# Reading a minibinder interface on a histidine phosphatase

The binder covers a surface of helices and loops where hydrophobic side chains lie among charged ones. This surface belongs to a histidine phosphatase family protein from Holdemania massiliensis.

Target sequence: MSLFRYVFVRHGFSYGNQEHLLAGHTDVSLTDWGRAELRRLRRSCAYPQTQRYYSSDLSRCTETFHILYDGKAELNGLLPQFREINFGDLENKSEIDPSAAYFFRRWLQGQTIGKAETLPQFQKRIHDALHTLTFDLLQNQINSATLVTHCGVIRAVRMLLEQRGPEDFFKIDAPNGLGYILDLEVAGDRLTLLSCRPLIPYPETALPDLC

Starting minibinder, 73 residues: MTKEELIEKGKEFAILMFKGKKEGGEELMKALDSTDLSEKQKDKIRKLIKLYQKKPHSDYLQFLVQLTYFVDN

A model of the two together, with the target as the first chain:
């Protein structure tokens, strides 16, 4: 039985967020506002130190890592297995169009819709990625890691570890630049969630001078 | 008021809630009352609107997924 800590961080505010797009595997970058907000969060949120640091290979995640951790840590690797949901034919479509809502209703039931990654495929990808990373790190006597990733990935990780069904997918919050500290017990091939704490910025009155 | 018009007002409400503004809720409630949806459907949608008026970080996609489901069922 081993203890393991993950710090999961959602990328900062991107052009996909600004334009209300299903970005998925499309490599959209952070906005200027998103970069500025990350610099504010870096000053106002205590991002825990970990022994290893990873990011999804999409630029919004790598740029988020570099802003939050410049002078504090270096990436140990890029992990494509932790990319957002692949929306297939819906990539760059509007998430505020009703067709996106109808897509997700079918998607949450496990249906195959065009070339989009299904919920079971996505859940398996994240399950396998999480287990592989955790056991590889433990074999090297590493028991903590930070991963900058995407909203859907954080939701999938929490669903897996909290044993929640598809109906809870959208109930899990993942604000840009924030995320969760997950403490796990690892026994055999099982990951058991011991605690899940949100990253919380300092109150506004405690912020350092931003100018 | 048609189901399609209700969904469009739901989209407007969701966008306002994403921006932290509550202005669309009263209009959406009024639009809902003028539809021919069942009282059971209307009650579910009213509860949905009230829930999302209280959320500081509204997930408008989740709101739209649930709204379209209740409009259809």
């Amino acid at each position: 039985m081993s203890l393991f800590r993950y710090v999961f961080v959602r990328h900062g505010f991107s052009y996909g967020n600004q334009e209300h797009l299903l970005a998925g595997h499309t490599d959209v970058s952070l906005t200027d506002w998103g970069r500025a907000e990350l610099r504010r969060l870096r000053r106002s949120c205590a991002y825990p130190q970990t022994q290893r640091y990873y990011s999804s290979d999409l630029s919004r995640c790598t740029e988020t890592f570099h802003i939050l951790y410049d002078g504090k840590a270096e990436l140990n690797g890029l992990l494509p297995q932790f990319r957002e949901i692949n929306f297939g034919d819906l990539e760059n479509k509007s998430e505020i169009d009703p067709s996106a809502a109808y897509f997700f209703r079918r998607w949450l039931q496990g249906q195959t819709i065009g070339k989009a990654e299904t919920l079971p495929q996505f859940q398996k990808r994240i399950h396998d990625a999480l287990h592989t990373l955790t056991f590889d790190l433990l074999q090297n006597q590493i028991n903590s890691a930070t991963l900058v990733t995407h909203c859907g990935v954080i939701r999938a990780v929490r669903m897996l570890l909290e044993q929640r069904g598809p109906e809870d997918f959208f109930k899990i919050d993942a604000p840009n630049g924030l995320g969760y500290i997950l403490d796990l017990e690892v026994a055999g091939d099982r990951l058991t969630l011991l605690s899940c704490r949100p990253l919380i910025p300092y109150p506004e009155t405690a912020l350092p001078d931003l100018c | 008021m048609t189901k399609e018009e209700l969904i469009e007002k739901g989209k407007e409400f969701a966008i306002l809630m994403f921006k932290g503004k509550k202005e669309g809720g009263e209009e959406l409630m009024k639009a809902l009352d003028s539809t021919d949806l069942s009282e059971k459907q209307k009650d579910k949608i009213r509860k949905l609107i009230k829930l999302y008026q209280k959320k500081p970080h509204s997930d408008y996609l989740q709101f739209l997924v649930q709204l379209t489901y209740f409009v259809d069922n």

All structures and binding effects described here are computed rather than measured.

At the start, binder helix 4 supplies most of the interface, lying against target Ile96, Ala101, Phe104 and Phe170. Binder Asp59 and Asp72 form salt bridges with target Arg155 and Arg105, respectively. Each mutant is made from, and compared with, the parent sequence, meaning the best design so far.

## Helix 4 and the loop after helix 1

Problem: Would the binder bind better or worse after Q62S?

Solution: Neither; predicted binding is similar. In helix 4, serine keeps glutamine's contact with target Phe170 and adds a hydrogen bond to target Arg155, without evident benefit. The parent sequence stays.

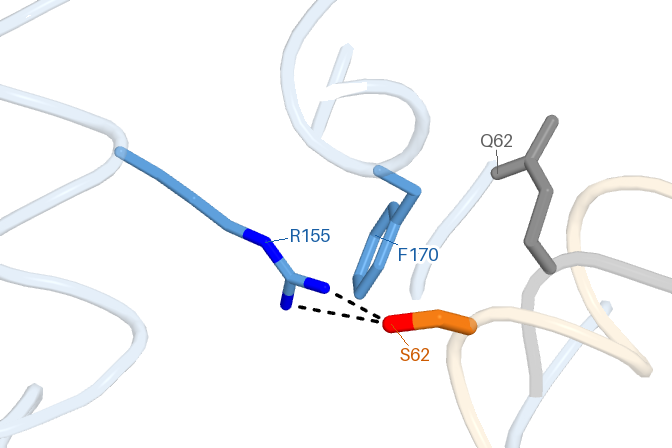
Q62S is shown with the old side chain gray, the new one orange, and target Arg155 and Phe170 blue. The close-ups each come from a single predicted structure, whose polar contacts are dashed; the discussion ignores those that don't recur across predictions.

Problem: What happens to binding when the binder carries Y69L?

Solution: Binding is predicted to deteriorate, so the substitution is dropped. Tyr69 of binder helix 4 only grazes target Arg105, and the mutant cannot be placed reliably, leaving the loss unexplained.

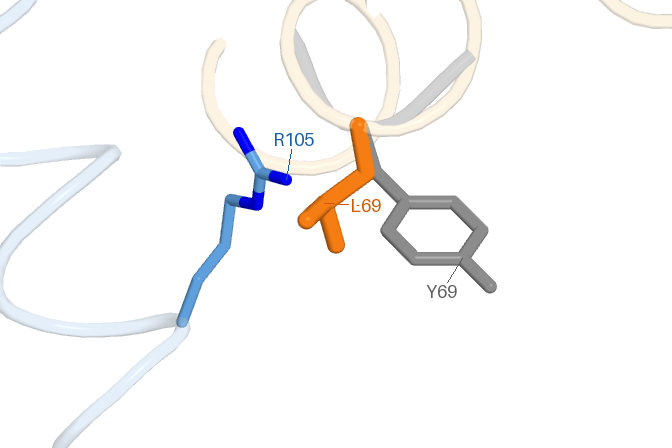
Y69L is overlaid on the parent's pose beside target Arg105.

Problem: Do M17P and Q62S together make this a weaker binder?

Solution: No, a far stronger one is predicted, and it becomes the parent sequence. Binder Ser62 hydrogen-bonds to target Arg155 and the backbone of target Phe170. The pose shifts, bringing binder His57 against target Pro175 and parting binder Phe18 from target His20. Neither methionine nor proline at loop position 17 steadily touches the target. Since Q62S alone changes little, proline may help by stiffening the loop, on its own or in concert with serine.

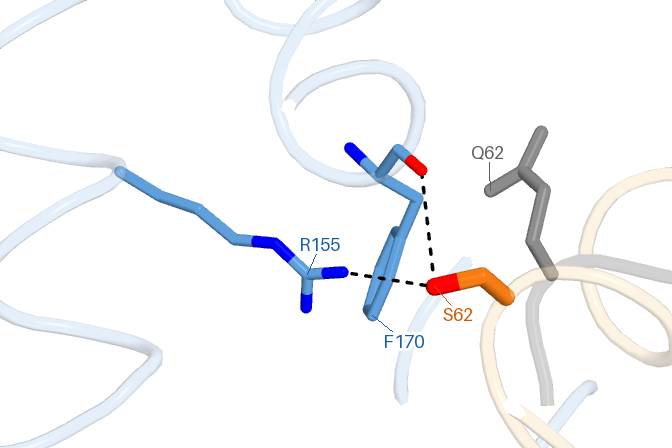
The Q62S substitution of this pair appears with target Arg155 and Phe170.

Problem: Does S62D improve complementarity at the interface?

Solution: No, predicted binding worsens greatly, and serine stays. Aspartate still touches target Phe170 but loses serine's hydrogen bonds, and the salt bridge from binder Lys55 to target Asp173 disappears. Despite nearby target Arg155, another negative charge may be unwelcome where binder Asp59 already approaches target Asp173.

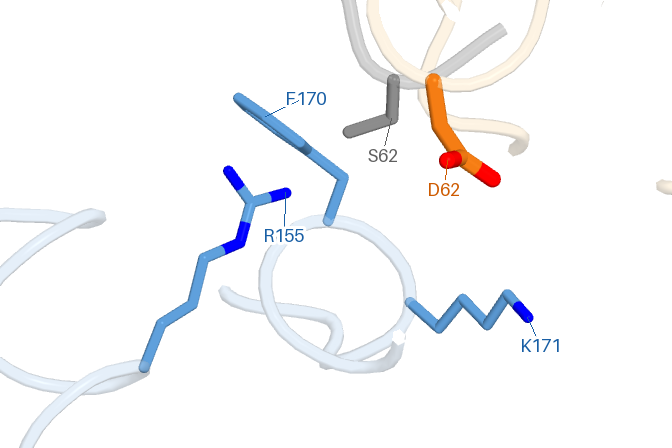
S62D is shown with target Arg155, Phe170 and Lys171.

Problem: Would binding be better or worse after L16P with L64R?

Solution: Far worse, according to the prediction, and neither is kept. In the parent, loop residue Leu16 has no lasting target contact, while Leu64 of helix 4 rests on target Ile96. The mutant's placement is uncertain. Arginine could spoil a hydrophobic contact, or proline could distort the loop.

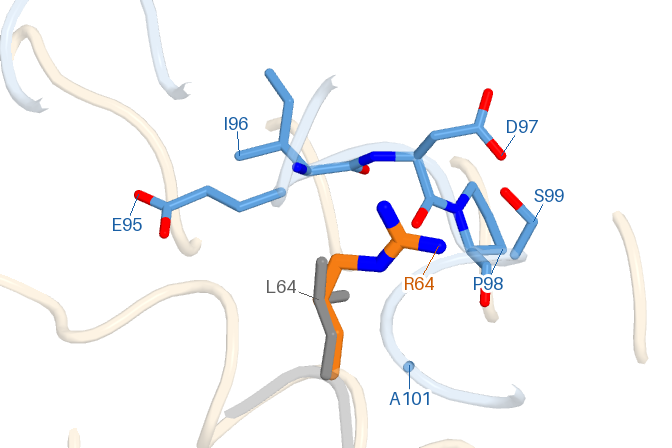
L64R is overlaid on the parent's pose near target Glu95, Ile96, Pro98 and Ala101.

Problem: How does binding respond to S62I?

Solution: It is expected to deteriorate sharply, so serine again stays. No dependable pose emerges, but isoleucine's side chain cannot reproduce the hydrogen bonds to target Arg155 and Phe170. Taken together, the variants suggest that this position suits an uncharged polar residue.

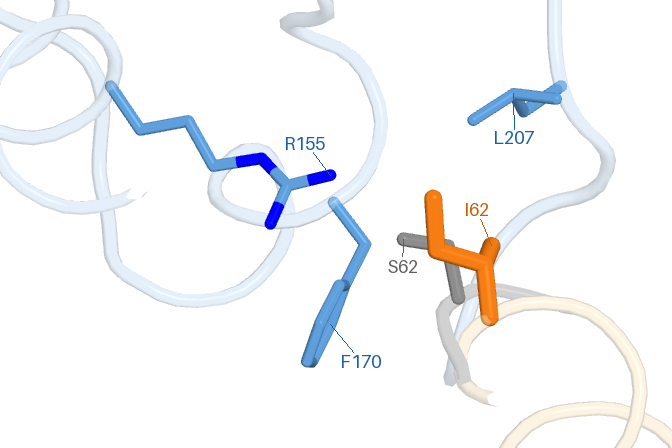
S62I appears with target Arg155, Phe170 and Leu207.

## The interface rim and supporting helices

Problem: Do F18E and Y60F weaken the binder's hold on the target?

Solution: Yes, modelled binding is weaker, and the pair is set aside. Position 18, in binder helix 2, makes no steady target contact either way. In helix 4, Phe60 touches target His20 and Ile96 just as tyrosine does. These contacts do not reveal which substitution is responsible.

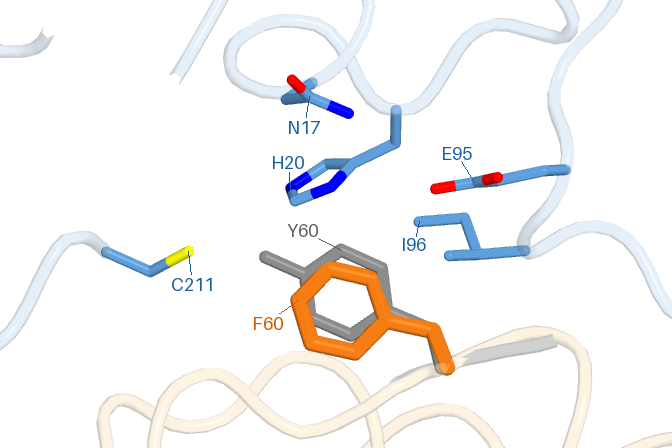
Y60F is shown near target Asn17, His20, Glu95 and Ile96.

Problem: Does L16Y improve the fit to the target?

Solution: No, computed binding worsens, and leucine remains. Neither side chain at this binder loop position engages the target consistently, so the cause may lie in the binder's own shape.

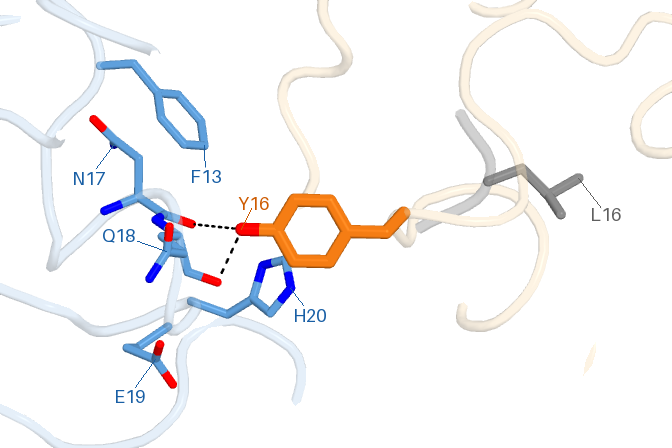
L16Y appears near target Phe13, Asn17 and His20, with the parent overlaid on the mutant's pose.

Problem: Would the binder bind better or worse with K47L?

Solution: Neither; it is expected to bind similarly. This position in binder helix 3 lies away from the target, which may explain why removing its charge matters little. The parent sequence is unchanged.

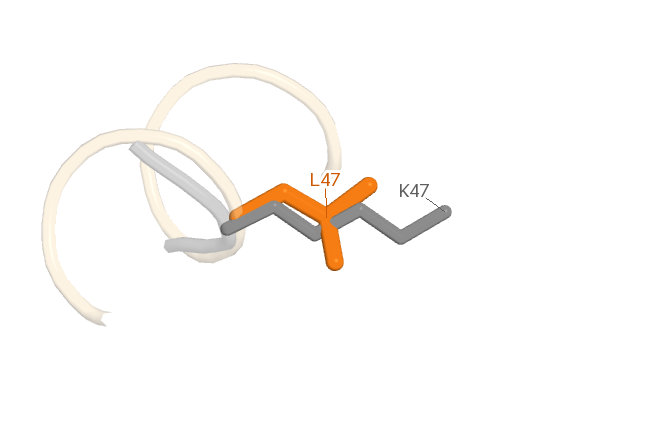
K47L is shown with no target residue close enough to draw.

Problem: What happens when the binder carries both A14L and H57I?

Solution: Predicted binding deteriorates, and neither is carried forward. Binder loop residue 57 trades target Pro175 for target Phe13, and binder Ile15 loses target Ile96. Position 14 has no stable target contact before or after, although a bulkier leucine might displace helix 1. Either substitution could be at fault.

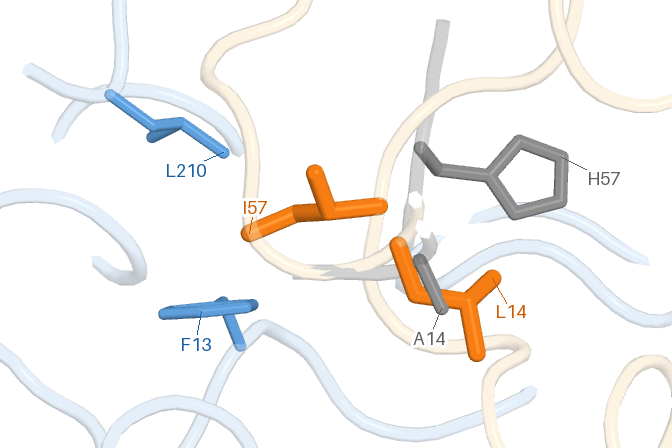
H57I and A14L appear with target Phe13 and Leu210, with the parent overlaid on the mutant's pose.

Problem: Does F18Y make this a weaker binder?

Solution: No, predicted binding is about the same. Unlike phenylalanine, binder Tyr18 reaches target Asp209, touching it and forming a backbone hydrogen bond. This brings no clear advantage, so Phe18 stays.

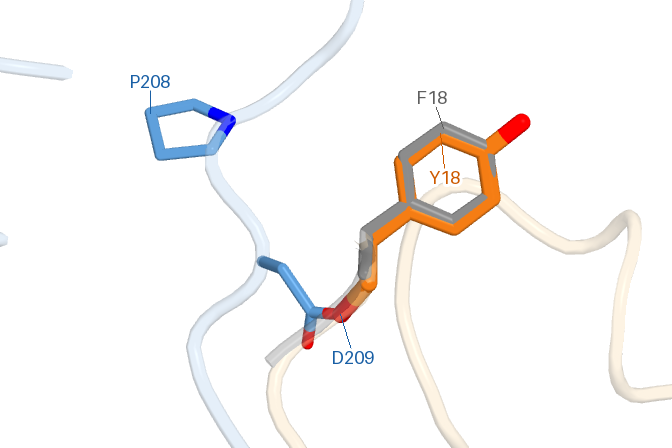
F18Y is shown beside target Pro208 and Asp209.

Problem: Does F18L improve complementarity?

Solution: No, modelled binding worsens, and the parent sequence stands. Leucine only brushes target Asp209. The decline comes despite hydrogen bonds gained from binder Tyr60 to target His20 and Glu95, and from binder Asp72 to target Tyr102. Since tyrosine is tolerated at position 18, an aromatic ring may support the binder's local structure.

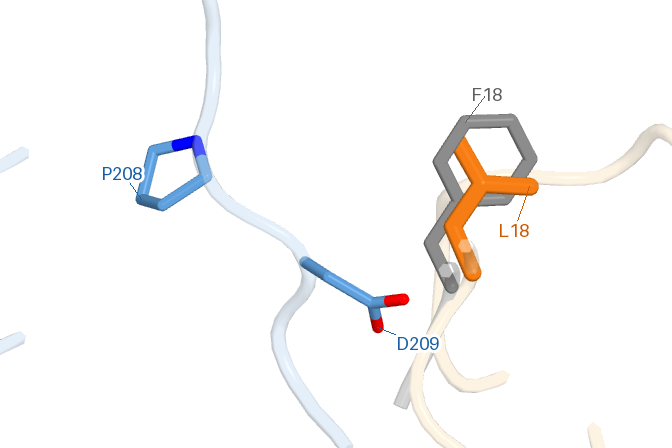
F18L is shown beside target Pro208 and Asp209.

## Helix 4 and the patch around target Phe104

Problem: Would binding be better or worse after L61V with D72L?

Solution: It is predicted to be far worse, and both are dropped. In the parent's helix 4, Leu61 nestles against target Ala100, Phe104 and Phe170, while Asp72 pairs with target Arg105. The mutant has no trustworthy pose. Valine shortens a hydrophobic side chain and leucine removes a salt-bridging charge, but their effects cannot be separated.

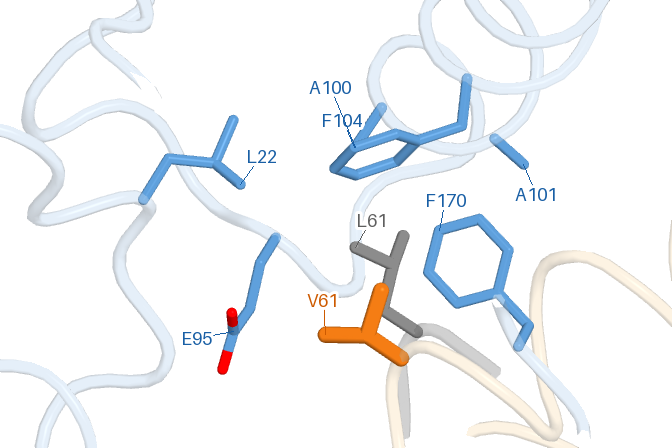
L61V appears near target Leu22, Ala100, Phe104 and Phe170.

Problem: What happens to binding with V65F?

Solution: Binding is predicted to improve, and this mutant becomes the parent sequence. Val65 of binder helix 4 touches target Ala101 and Phe170; phenylalanine also reaches target Phe104, Arg105 and Leu108. The larger ring probably fills this mostly hydrophobic patch more fully. As the pose shifts, binder His57 moves from target Pro175 to target Phe13, Trp33 and Glu37, while binder Ile7 and Lys11 leave target Pro98 and Ile96.

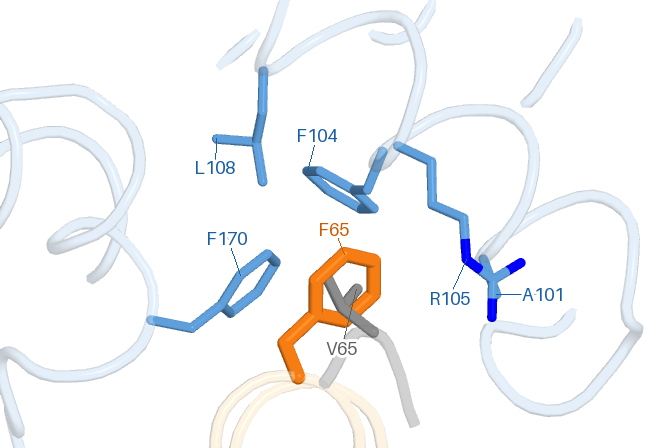
V65F is shown among target Ala101, Phe104, Arg105, Leu108 and Phe170.

Problem: Does Q66V make this a weaker binder?

Solution: Yes, much weaker in the prediction, so glutamine stays. Gln66 of binder helix 4 lies against target Phe170 and Lys171 and hydrogen-bonds to the backbone of the former. The mutant's pose is unresolved, but valine's side chain cannot make that bond and is less suited to a helix, both plausible costs.

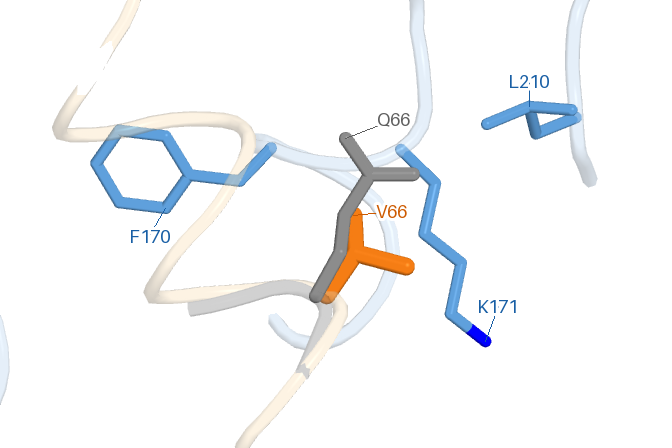
Q66V is overlaid on the parent's pose near target Phe170, Lys171 and Leu210.

Problem: Does Y60P improve the fit at the interface?

Solution: Yes, predicted binding improves, and the substitution is kept. Binder Tyr60 leans on target Glu95 and Ile96, whereas proline only skims these and target His20. The pose shifts again: binder Lys11 regains target Ile96, and binder His57 exchanges target Phe13, Trp33 and Glu37 for target Asp173 and Pro175. Proline often suits the start of a helix, so it may steady helix 4, or its smaller size may let the binder settle differently.

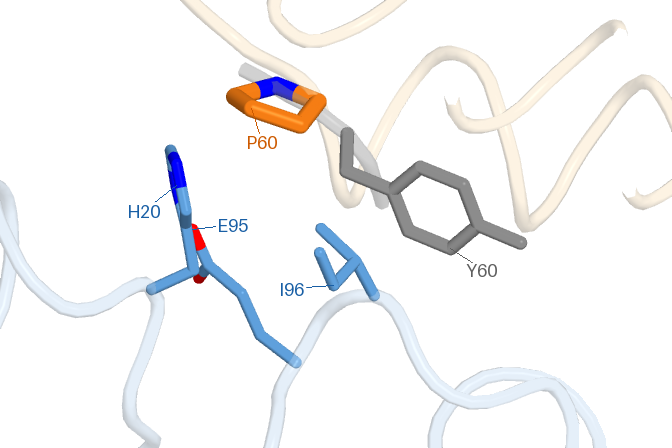
Y60P appears with target His20, Glu95 and Ile96.

## The whole interface

The best design combines M17P, Y60P, Q62S and V65F. It has a confidently modelled interface and is predicted to bind far better than the start.

Final sequence: MTKEELIEKGKEFAILPFKGKKEGGEELMKALDSTDLSEKQKDKIRKLIKLYQKKPHSDPLSFLFQLTYFVDN

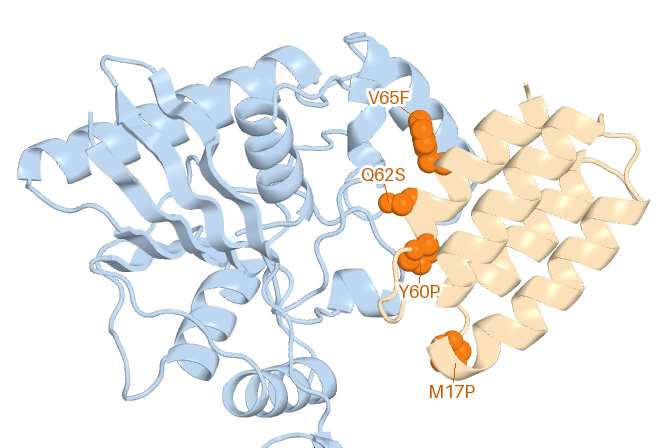
The final complex shows the target in pale blue and the binder in pale orange, with side chains that differ from the start as orange spheres.

The predictions favor a hydrophobic face on binder helix 4, with Leu61 and a large aromatic at position 65 against target Phe104 and Phe170. Binder Leu64, joined by Ile15, covers target Ile96. Alongside, they favor uncharged hydrogen-bonding residues at binder positions 62 and 66, facing target Arg155 and the target backbone at Phe170. Binder Lys55, Asp59 and Asp72 supply charges opposite to target Asp173, Arg155 and Arg105, respectively.

Around this core, the favored binder has prolines at 17 and 60, leucine at 16, an aromatic ring at 18 and tyrosine at 69. The predictions argue most strongly against aspartate or isoleucine at 62, valine at 66, and the pairs L16P with L64R and L61V with D72L.